Minibinder edits against a bacterial protein-glutamate O-methyltransferase

A tyrosine on a target loop is the landmark of this site, lying against several parts of the starting binder. Around it are short strands and a helical surface rich in arginine. The target is a bacterial protein-glutamate O-methyltransferase, possibly a single domain of it, and the binder has 63 residues. All structures and outcomes described here are model predictions, and none comes from an experiment.

Target sequence: MALDFGISPAAYDYISEVVYKNSRIYLGATKQQLVSSRLAHRPKAVGVKSFDQYCDYLHTHKNSDEIEVLVDLIATNHTYFFREQPHFDALAAQLLPGLLRHVPAVRNGLRCWSAAASSGEEAFSLAISLSEFNRGQRRIDWHIYGTDISRRVLASARTAIYAAAKVKLPDAGLMARYFQKGSGPYEGQCRIKAALSSNVTFIQANLFQAAYPVPQPQHIIFCRNVLIYFDPPSQAQLIKRLYDALIPGGYLVIGISDSLHGIQHPFDNLGGGIFRRAN

Starting binder: SDVFSIEDLIKDEQFQEDARITLEMLDKINGDDDDDDLDDDDKELKRLLKEAMELLREVERKQ

Predicted complex (target, then binder):
Amino acid sequence: MALDFGISPAAYDYISEVVYKNSRIYLGATKQQLVSSRLAHRPKAVGVKSFDQYCDYLHTHKNSDEIEVLVDLIATNHTYFFREQPHFDALAAQLLPGLLRHVPAVRNGLRCWSAAASSGEEAFSLAISLSEFNRGQRRIDWHIYGTDISRRVLASARTAIYAAAKVKLPDAGLMARYFQKGSGPYEGQCRIKAALSSNVTFIQANLFQAAYPVPQPQHIIFCRNVLIYFDPPSQAQLIKRLYDALIPGGYLVIGISDSLHGIQHPFDNLGGGIFRRAN
Amino acid sequence: SDVFSIEDLIKDEQFQEDARITLEMLDKINGDDDDDDLDDDDKELKRLLKEAMELLREVERKQ
């Protein structure tokens, strides 16, 4: 089947190389339709007529804003509040109680990392869960660090504004407790209340950069629905780095579609995408 | 407060900066096209942020 989607093999290979070098996202040999569709308007936007000419532009403008745009278009993926809800149930029922038992200092400074936070729904779902835990339990002082490679998606996350119709929450009362309703032109929108969002920090980061800009050690790392974009060597490297960033007794949570199968790692597998660093 | 308004948003300097960054990147992604490549959520966010920044410009012009 010779479906080229308007992109030559040479252009595809070059774009794939640029994407991998700047993000470690592995496109492989078969993502021509994705690349063509996500970058469809980029040749015209930089004043050229084809993907081959676009690649020439990228080559001669290696430090340009266009590399950031390219990566943003390829790397951006949608998420939603309380995605894969059993992980948030386990946070309250299993992870926080476990941390309180074997890392009691966590009460005075729990650090949680949303690695690939996107537009912030995961980080704020964690924040809601932690705040709800404090309503029914002894108080834990906590802070959430959200990172993503996209500056745009994080700036959007910092506004903390969402379409109310798309915010599905697991319990009645959470909307009123943690969100403001928009008025006037913002009718139909909602915004995370400042009392909650002040405990969430969003920082631009590449998961493969030399040093992470979040404090270490972390007690809980959510790195969900992102491993699927990396090749096996990059997955192995990332998992080792996340292990080293966790406190002994800390937890790594990955998405349902992610897997550590076939990766050599020292985590205890607790099932359901939940892993514990014992040592 | 349980309600926020566009007037509340434009008084917030951090919101102003985050809106500017978001709009700048959304414009770079779509260029001058009619938002054909943005999904519905991105289109709505772009519209709302543009409206806030337009009001801010109006308020500043009256000062």

The binder begins with a loop that runs along target Gln180 to Ser183. Its first helix lies beside the landmark, target Tyr186, and its second crosses the helical surface. An acidic loop then leads into a third helix, which returns to Tyr186. Every edit is in the binder, and each mutant is compared with the baseline, the best design up to that point.

1. With Ile6→Phe, Leu9→Glu and Asp42→Tyr, the mutant ranks far worse. In the baseline's first helix, Ile6 rests on target Pro185 and Tyr186, and Leu9 on target Ile161, Tyr186 and Arg191. Binder Asp42, in the third helix, only grazes target Arg152. The mutant cannot be placed reliably on the target. A charge in place of Leu9 may suit this partly nonpolar patch poorly, but the three edits cannot be separated.

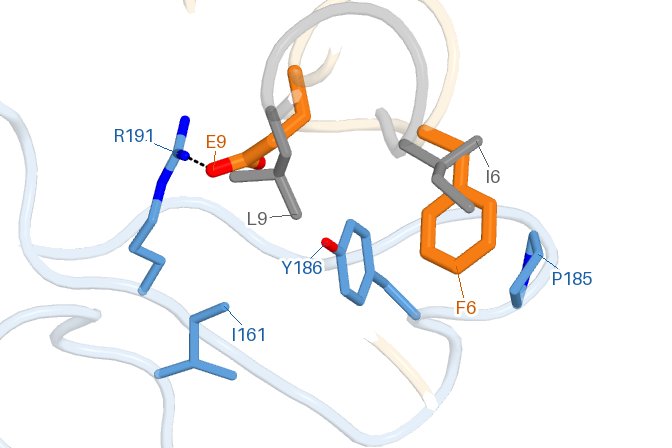
Leu9→Glu and Ile6→Phe beside target Ile161, Pro185, Tyr186 and Arg191, with old side chains in gray, new ones in orange and target residues in blue. In every panel, a dashed line is a polar contact in that particular model; the text counts only contacts that most of the models share.

2. Ala52→Val, in the third helix, is predicted to weaken binding. Alanine only brushes target Tyr186, whereas valine packs against it. Elsewhere, binder Phe15 gains target Ile161 and binder Leu9 loses target Arg191. The branched side chain may disturb the neighboring packing, and valine also favors a helix less than alanine does.

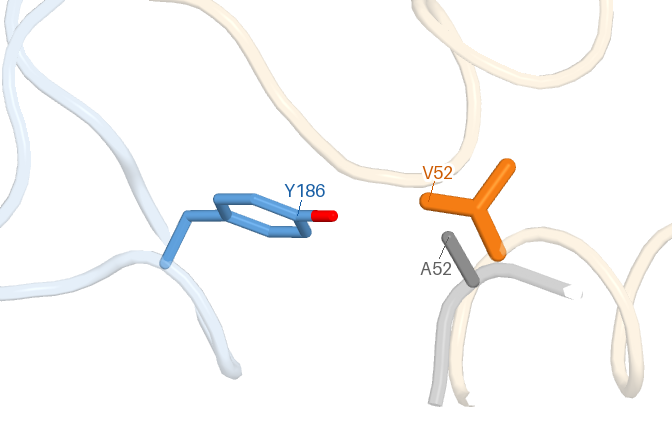
Ala52→Val next to target Tyr186.

3. The Asp18→Ile mutant, edited in the second helix, is predicted to bind more tightly. Aspartate forms a salt bridge with target Arg158; isoleucine gives this up, stays against the arginine and also reaches target Thr159. Binder Phe15 shifts from Thr159 to target Ile161, and binder Thr22 and Met25 gain packing on target Ala155 and Arg151, respectively. Binder Leu9 loses Ile161, and binder Asp12 loses its salt bridge to target Arg191. Nonpolar contact with the arginine stem and the threonine appears to be worth more than the charge pairs. This mutant becomes the baseline.

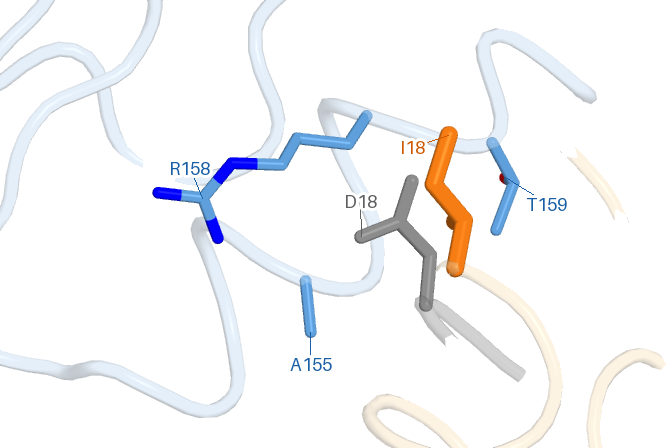
Asp18→Ile with target Ala155, Arg158 and Thr159.

4. Lys28→Asp, farther along the second helix, is expected to hurt. Lysine packs against target Asp65 and Val69 and forms salt bridges with Asp65 and Glu68. Aspartate loses these and brings a negative charge close to Asp65, so repulsion is a likely cause.

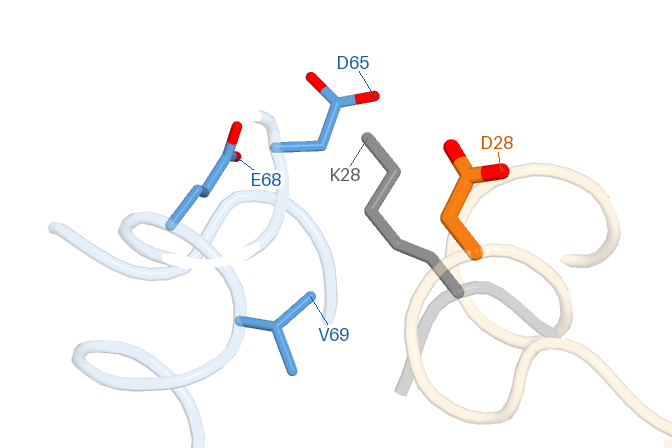
Lys28→Asp facing target Asp65, Glu68 and Val69.

5. Combining Phe4→Tyr, Asp41→Leu and Leu48→Ile makes the modelled interface deteriorate sharply. Phe4, in the opening loop, nestles among target Gln180, Lys181, Gly182, Tyr186, Cys190 and Arg191, while its backbone hydrogen-bonds to Lys181 and Ser183. In the third helix, binder Asp41 pairs with target Lys166, and binder Leu48 lies on target Tyr186 and Gln189. Leucine cannot keep that salt bridge, but no dependable pose emerges to show which edit matters.

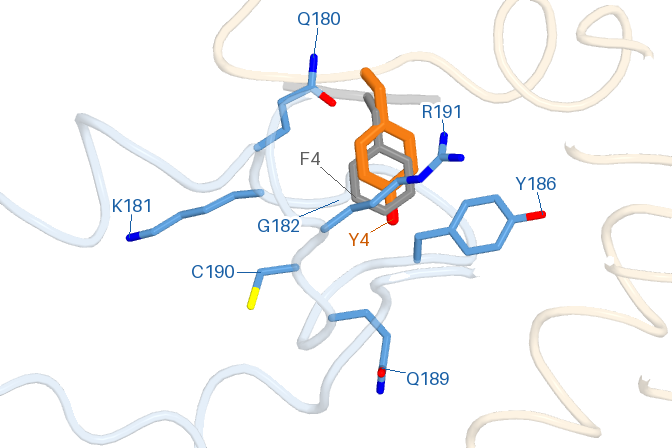
Phe4→Tyr among target Gln180, Lys181, Gly182, Tyr186, Gln189, Cys190 and Arg191.

6. On its own, Phe4→Tyr ranks worse. Tyrosine retains the packing and backbone hydrogen bonds of phenylalanine, and binder Leu45 gains contact with target Thr159, so the contacts do not explain the decline. It is smaller than in mutant 5, which suggests that the other edits there add to the damage.

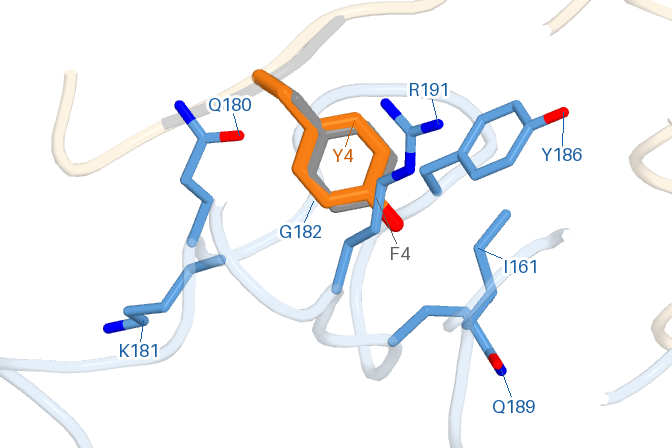
Phe4→Tyr with target Ile161, Gln180, Lys181, Gly182, Tyr186, Gln189 and Arg191.

7. Lys28→Asn leaves predicted binding about the same. The salt bridges to target Asp65 and Glu68 disappear, asparagine only skims target Arg42 and Val69, and binder Ile29 loses Val69. Since a neutral residue is tolerated, the penalty for aspartate probably comes from its negative charge more than from the missing salt bridges. The baseline keeps lysine.

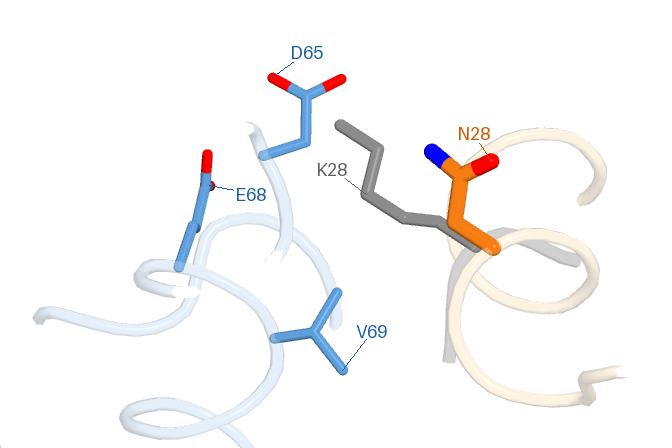
Lys28→Asn near target Asp65, Glu68 and Val69.

8. The mutant carrying Val3→Glu, Thr22→Ile and Lys28→Arg ranks level with the baseline. Val3 makes little contact from the opening loop, whereas Glu3 hydrogen-bonds through its backbone to target Gln180. Ile22 stays on target Ala155 but lacks threonine's hydrogen bond to that backbone. Arg28 keeps the salt bridges and adds a backbone hydrogen bond to target Arg42. Binder Ile18 trades target Thr159 for Ala155, while binder Phe15 and Ile29 lose some packing. Gains and losses may cancel, and none of these edits is adopted here.

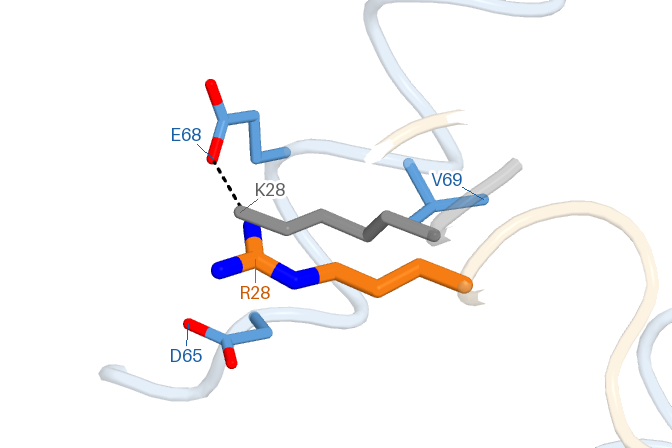
Lys28→Arg opposite target Asp65, Glu68 and Val69.

9. Val3→Ala, Phe4→Tyr and Ile21→Val together are predicted to weaken binding greatly. Position 3 remains at the fringe of target Gln180 and Lys181, Tyr4 keeps the contacts of phenylalanine, and second-helix position 21 loses a glancing touch on target Ala155. Binder Met25 and Leu45 gain some packing, and binder Lys28 loses target Val69. Such modest shifts do not account for so large a fall.

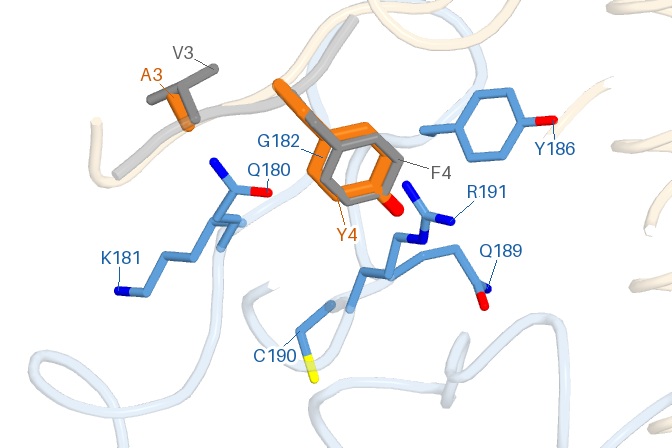
Phe4→Tyr and Val3→Ala near target Gln180 to Gly182, Tyr186 and Gln189 to Arg191.

10. With Phe4→Pro, Ile29→Val and Asp42→Phe, the design ranks far worse. In the baseline, Ile29 of the second helix packs on target Val69, Asp72, Leu73 and Arg152, and binder Asp42 forms a salt bridge with Arg152. The mutant has no trustworthy pose. Proline lacks both the aromatic ring and the backbone NH of Phe4, valine is shorter than isoleucine, and phenylalanine carries no charge, so any of the three could contribute.

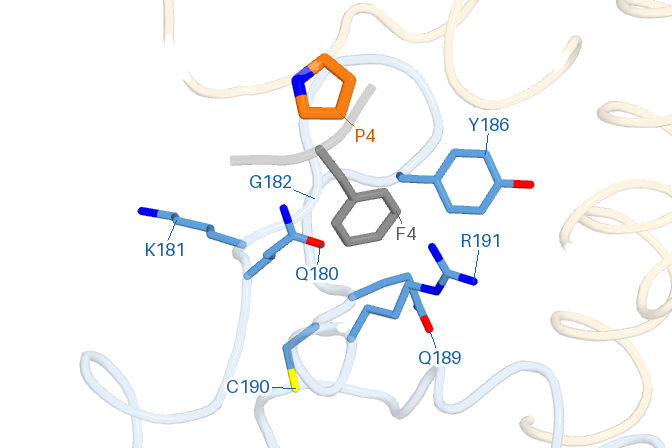
Phe4→Pro, laid onto the earlier design's pose, among target Gln180 to Gly182, Tyr186 and Gln189 to Arg191.

11. Arg47→Lys, in the third helix, has essentially no effect on the ranking. Arginine just reaches target Pro185, and lysine makes no lasting contact. An exchange that conserves charge at the rim seems to matter little, and the baseline stands.

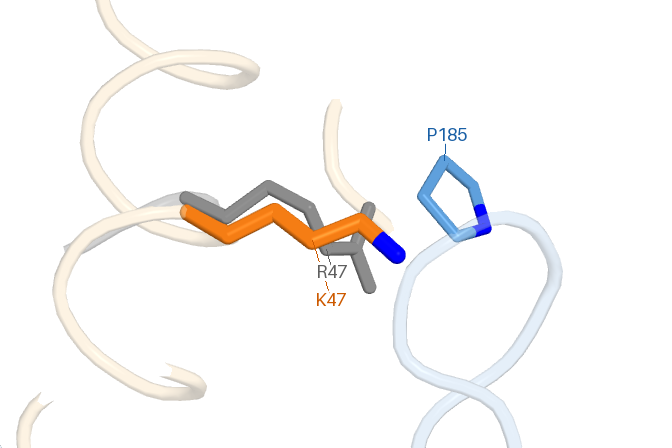
Arg47→Lys near target Pro185.

12. The Leu48→Lys mutant is predicted to bind much more weakly. Like leucine, lysine lies on target Tyr186 and Gln189 and keeps a backbone hydrogen bond to Tyr186. Binder Asp12 regains its salt bridge to target Arg191, but binder Phe15 loses target Ile161 and binder Lys28 loses target Glu68. The local partners are unchanged, so the cost may lie in partly burying a charge where a nonpolar side chain sat.

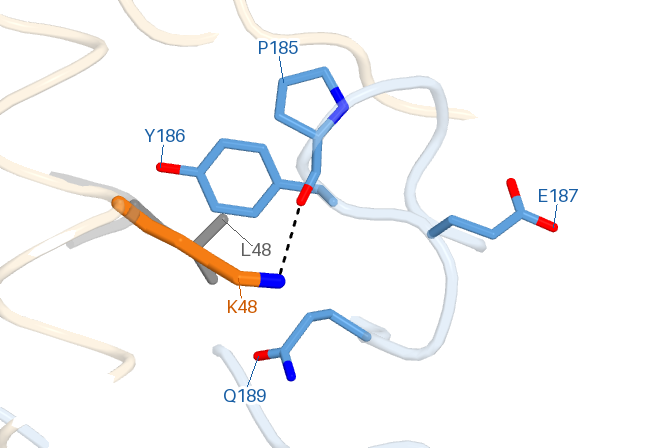
Leu48→Lys beside target Pro185, Tyr186, Glu187 and Gln189.

13. Under Phe4→Tyr, Asp36→His and Asp42→Glu, the modelled interface holds roughly steady. Tyr4 again keeps the contacts of phenylalanine. His36, in the acidic loop, rests on target His41 as aspartate does, and binder Glu42 preserves the salt bridge to target Arg152. Binder Met25 and Leu45 gain target Ala155 and Ile161, respectively, while binder Lys28 loses target Val69. The accompanying edits may offset the cost of tyrosine, though neither is tested alone. The baseline is retained.

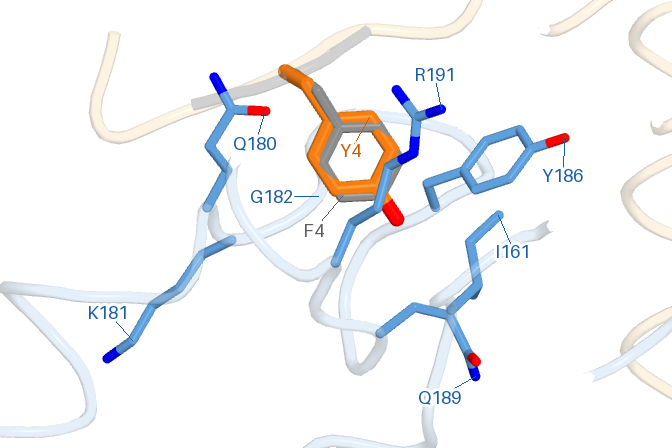
Phe4→Tyr shown against target Ile161, Gln180 to Gly182, Tyr186, Gln189 and Arg191.

14. Val3→Gln, Phe4→Met and Leu9→Tyr are together expected to hurt badly. Val3 is peripheral, but Phe4 and Leu9 both press on target Tyr186 and Arg191. No convincing placement is found for the mutant. Swapping a flat ring for a flexible chain while enlarging its neighbor could spoil their shared fit, although no single edit can be blamed.

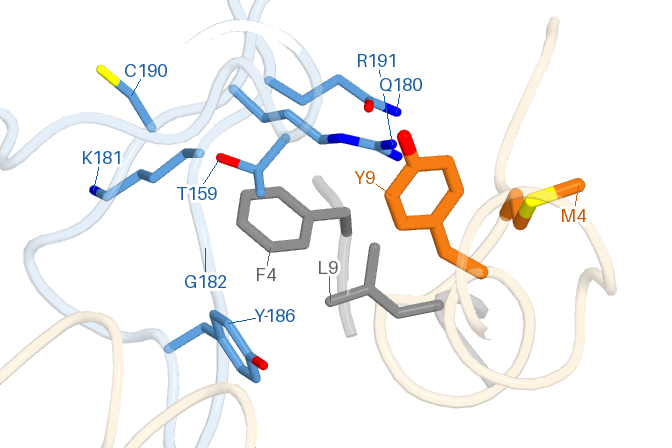
Phe4→Met and Leu9→Tyr, laid onto the earlier design's pose, near target Thr159, Gln180 to Gly182, Tyr186, Cys190 and Arg191.

15. Gln16→Arg, Leu26→Phe and Lys28→Arg, all in the second helix, are jointly predicted to strengthen binding. Position 16 has no persistent target contact before or after. Phe26 replaces leucine against target Arg152, where an aromatic ring could favor a cation–π interaction. Arg28 keeps the salt bridges to target Asp65 and Glu68 but not lysine's packing on Asp65 and Val69. Arg28 also appears in the level-ranking mutant 8, and the credit here cannot be divided. All three edits enter the baseline.

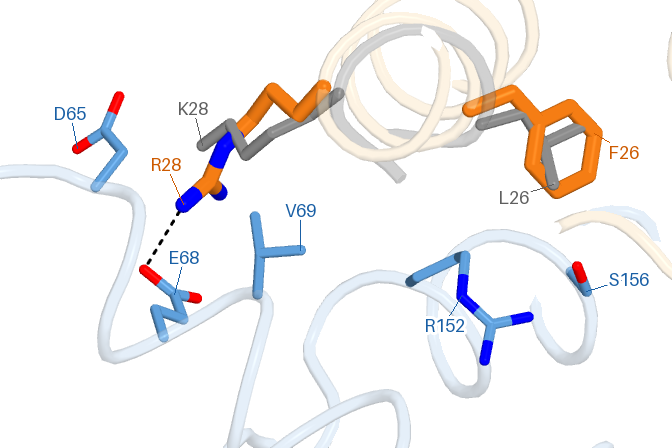
Lys28→Arg and Leu26→Phe with target Asp65, Glu68, Val69, Arg152 and Ser156.

16. With Phe4→Asn, Ile29→Met and Glu51→Ala, the modelled interface deteriorates severely. The edits remove the ring beside target Tyr186, alter the side chain on target Val69 and Arg152, and shorten the third-helix residue resting on target Pro185. The mutant's position on the target is uncertain. Small, polar asparagine is probably a poor stand-in for Phe4, but its effect is not isolated.

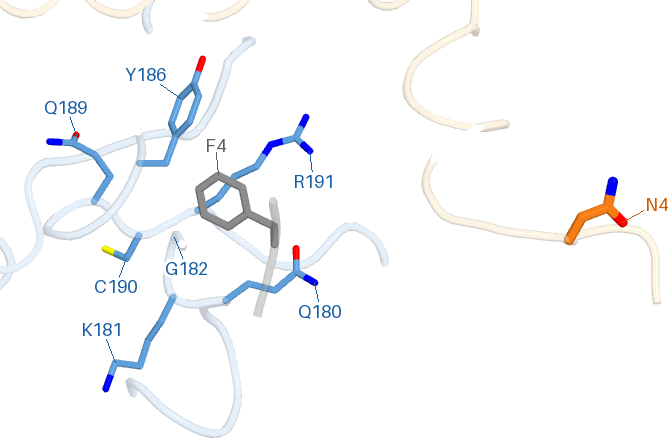
Phe4→Asn, laid onto the earlier design's pose, among target Gln180 to Gly182, Tyr186 and Gln189 to Arg191.

The best design overall is mutant 15, which carries Gln16→Arg, Asp18→Ile, Leu26→Phe and Lys28→Arg. It ranks far better than the start, and its interface is predicted with confidence.

Final binder: SDVFSIEDLIKDEQFREIARITLEMFDRINGDDDDDDLDDDDKELKRLLKEAMELLREVERKQ

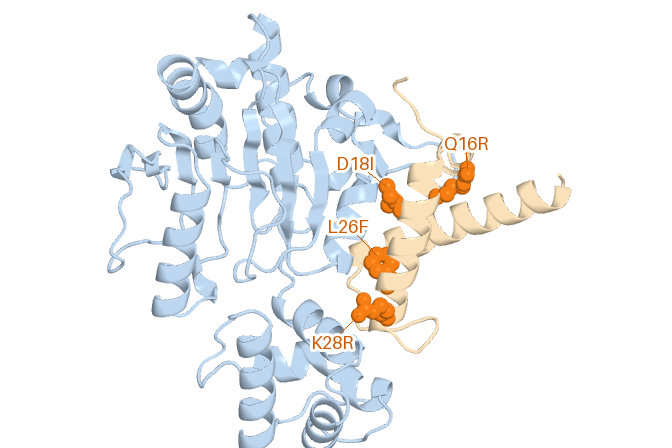
The final complex, with the target in pale blue, the binder in pale orange and side chains that differ from the start as orange spheres.

For this target, the predictions favor nonpolar side chains around Tyr186, supplied by binder Phe4, Ile6, Leu9 and Leu48, with the backbone of the opening loop paired to target Lys181 and Ser183. No mutant that alters these four positions ranks better, although only positions 4 and 48 are tested singly. On the helical surface, they favor isoleucine at binder position 18 against target Arg158 and Thr159, and a positive or neutral residue at 28 facing target Asp65 and Glu68. The best design also sets Phe26 and Ile29 against target Arg152, and pairs binder Asp37, Asp41 and Asp42 with target Arg42, Lys166 and Arg152, respectively, though their individual worth is unresolved. The models argue against aspartate at binder position 28, lysine at 48, valine at 52 and, in most settings tried, any replacement of Phe4.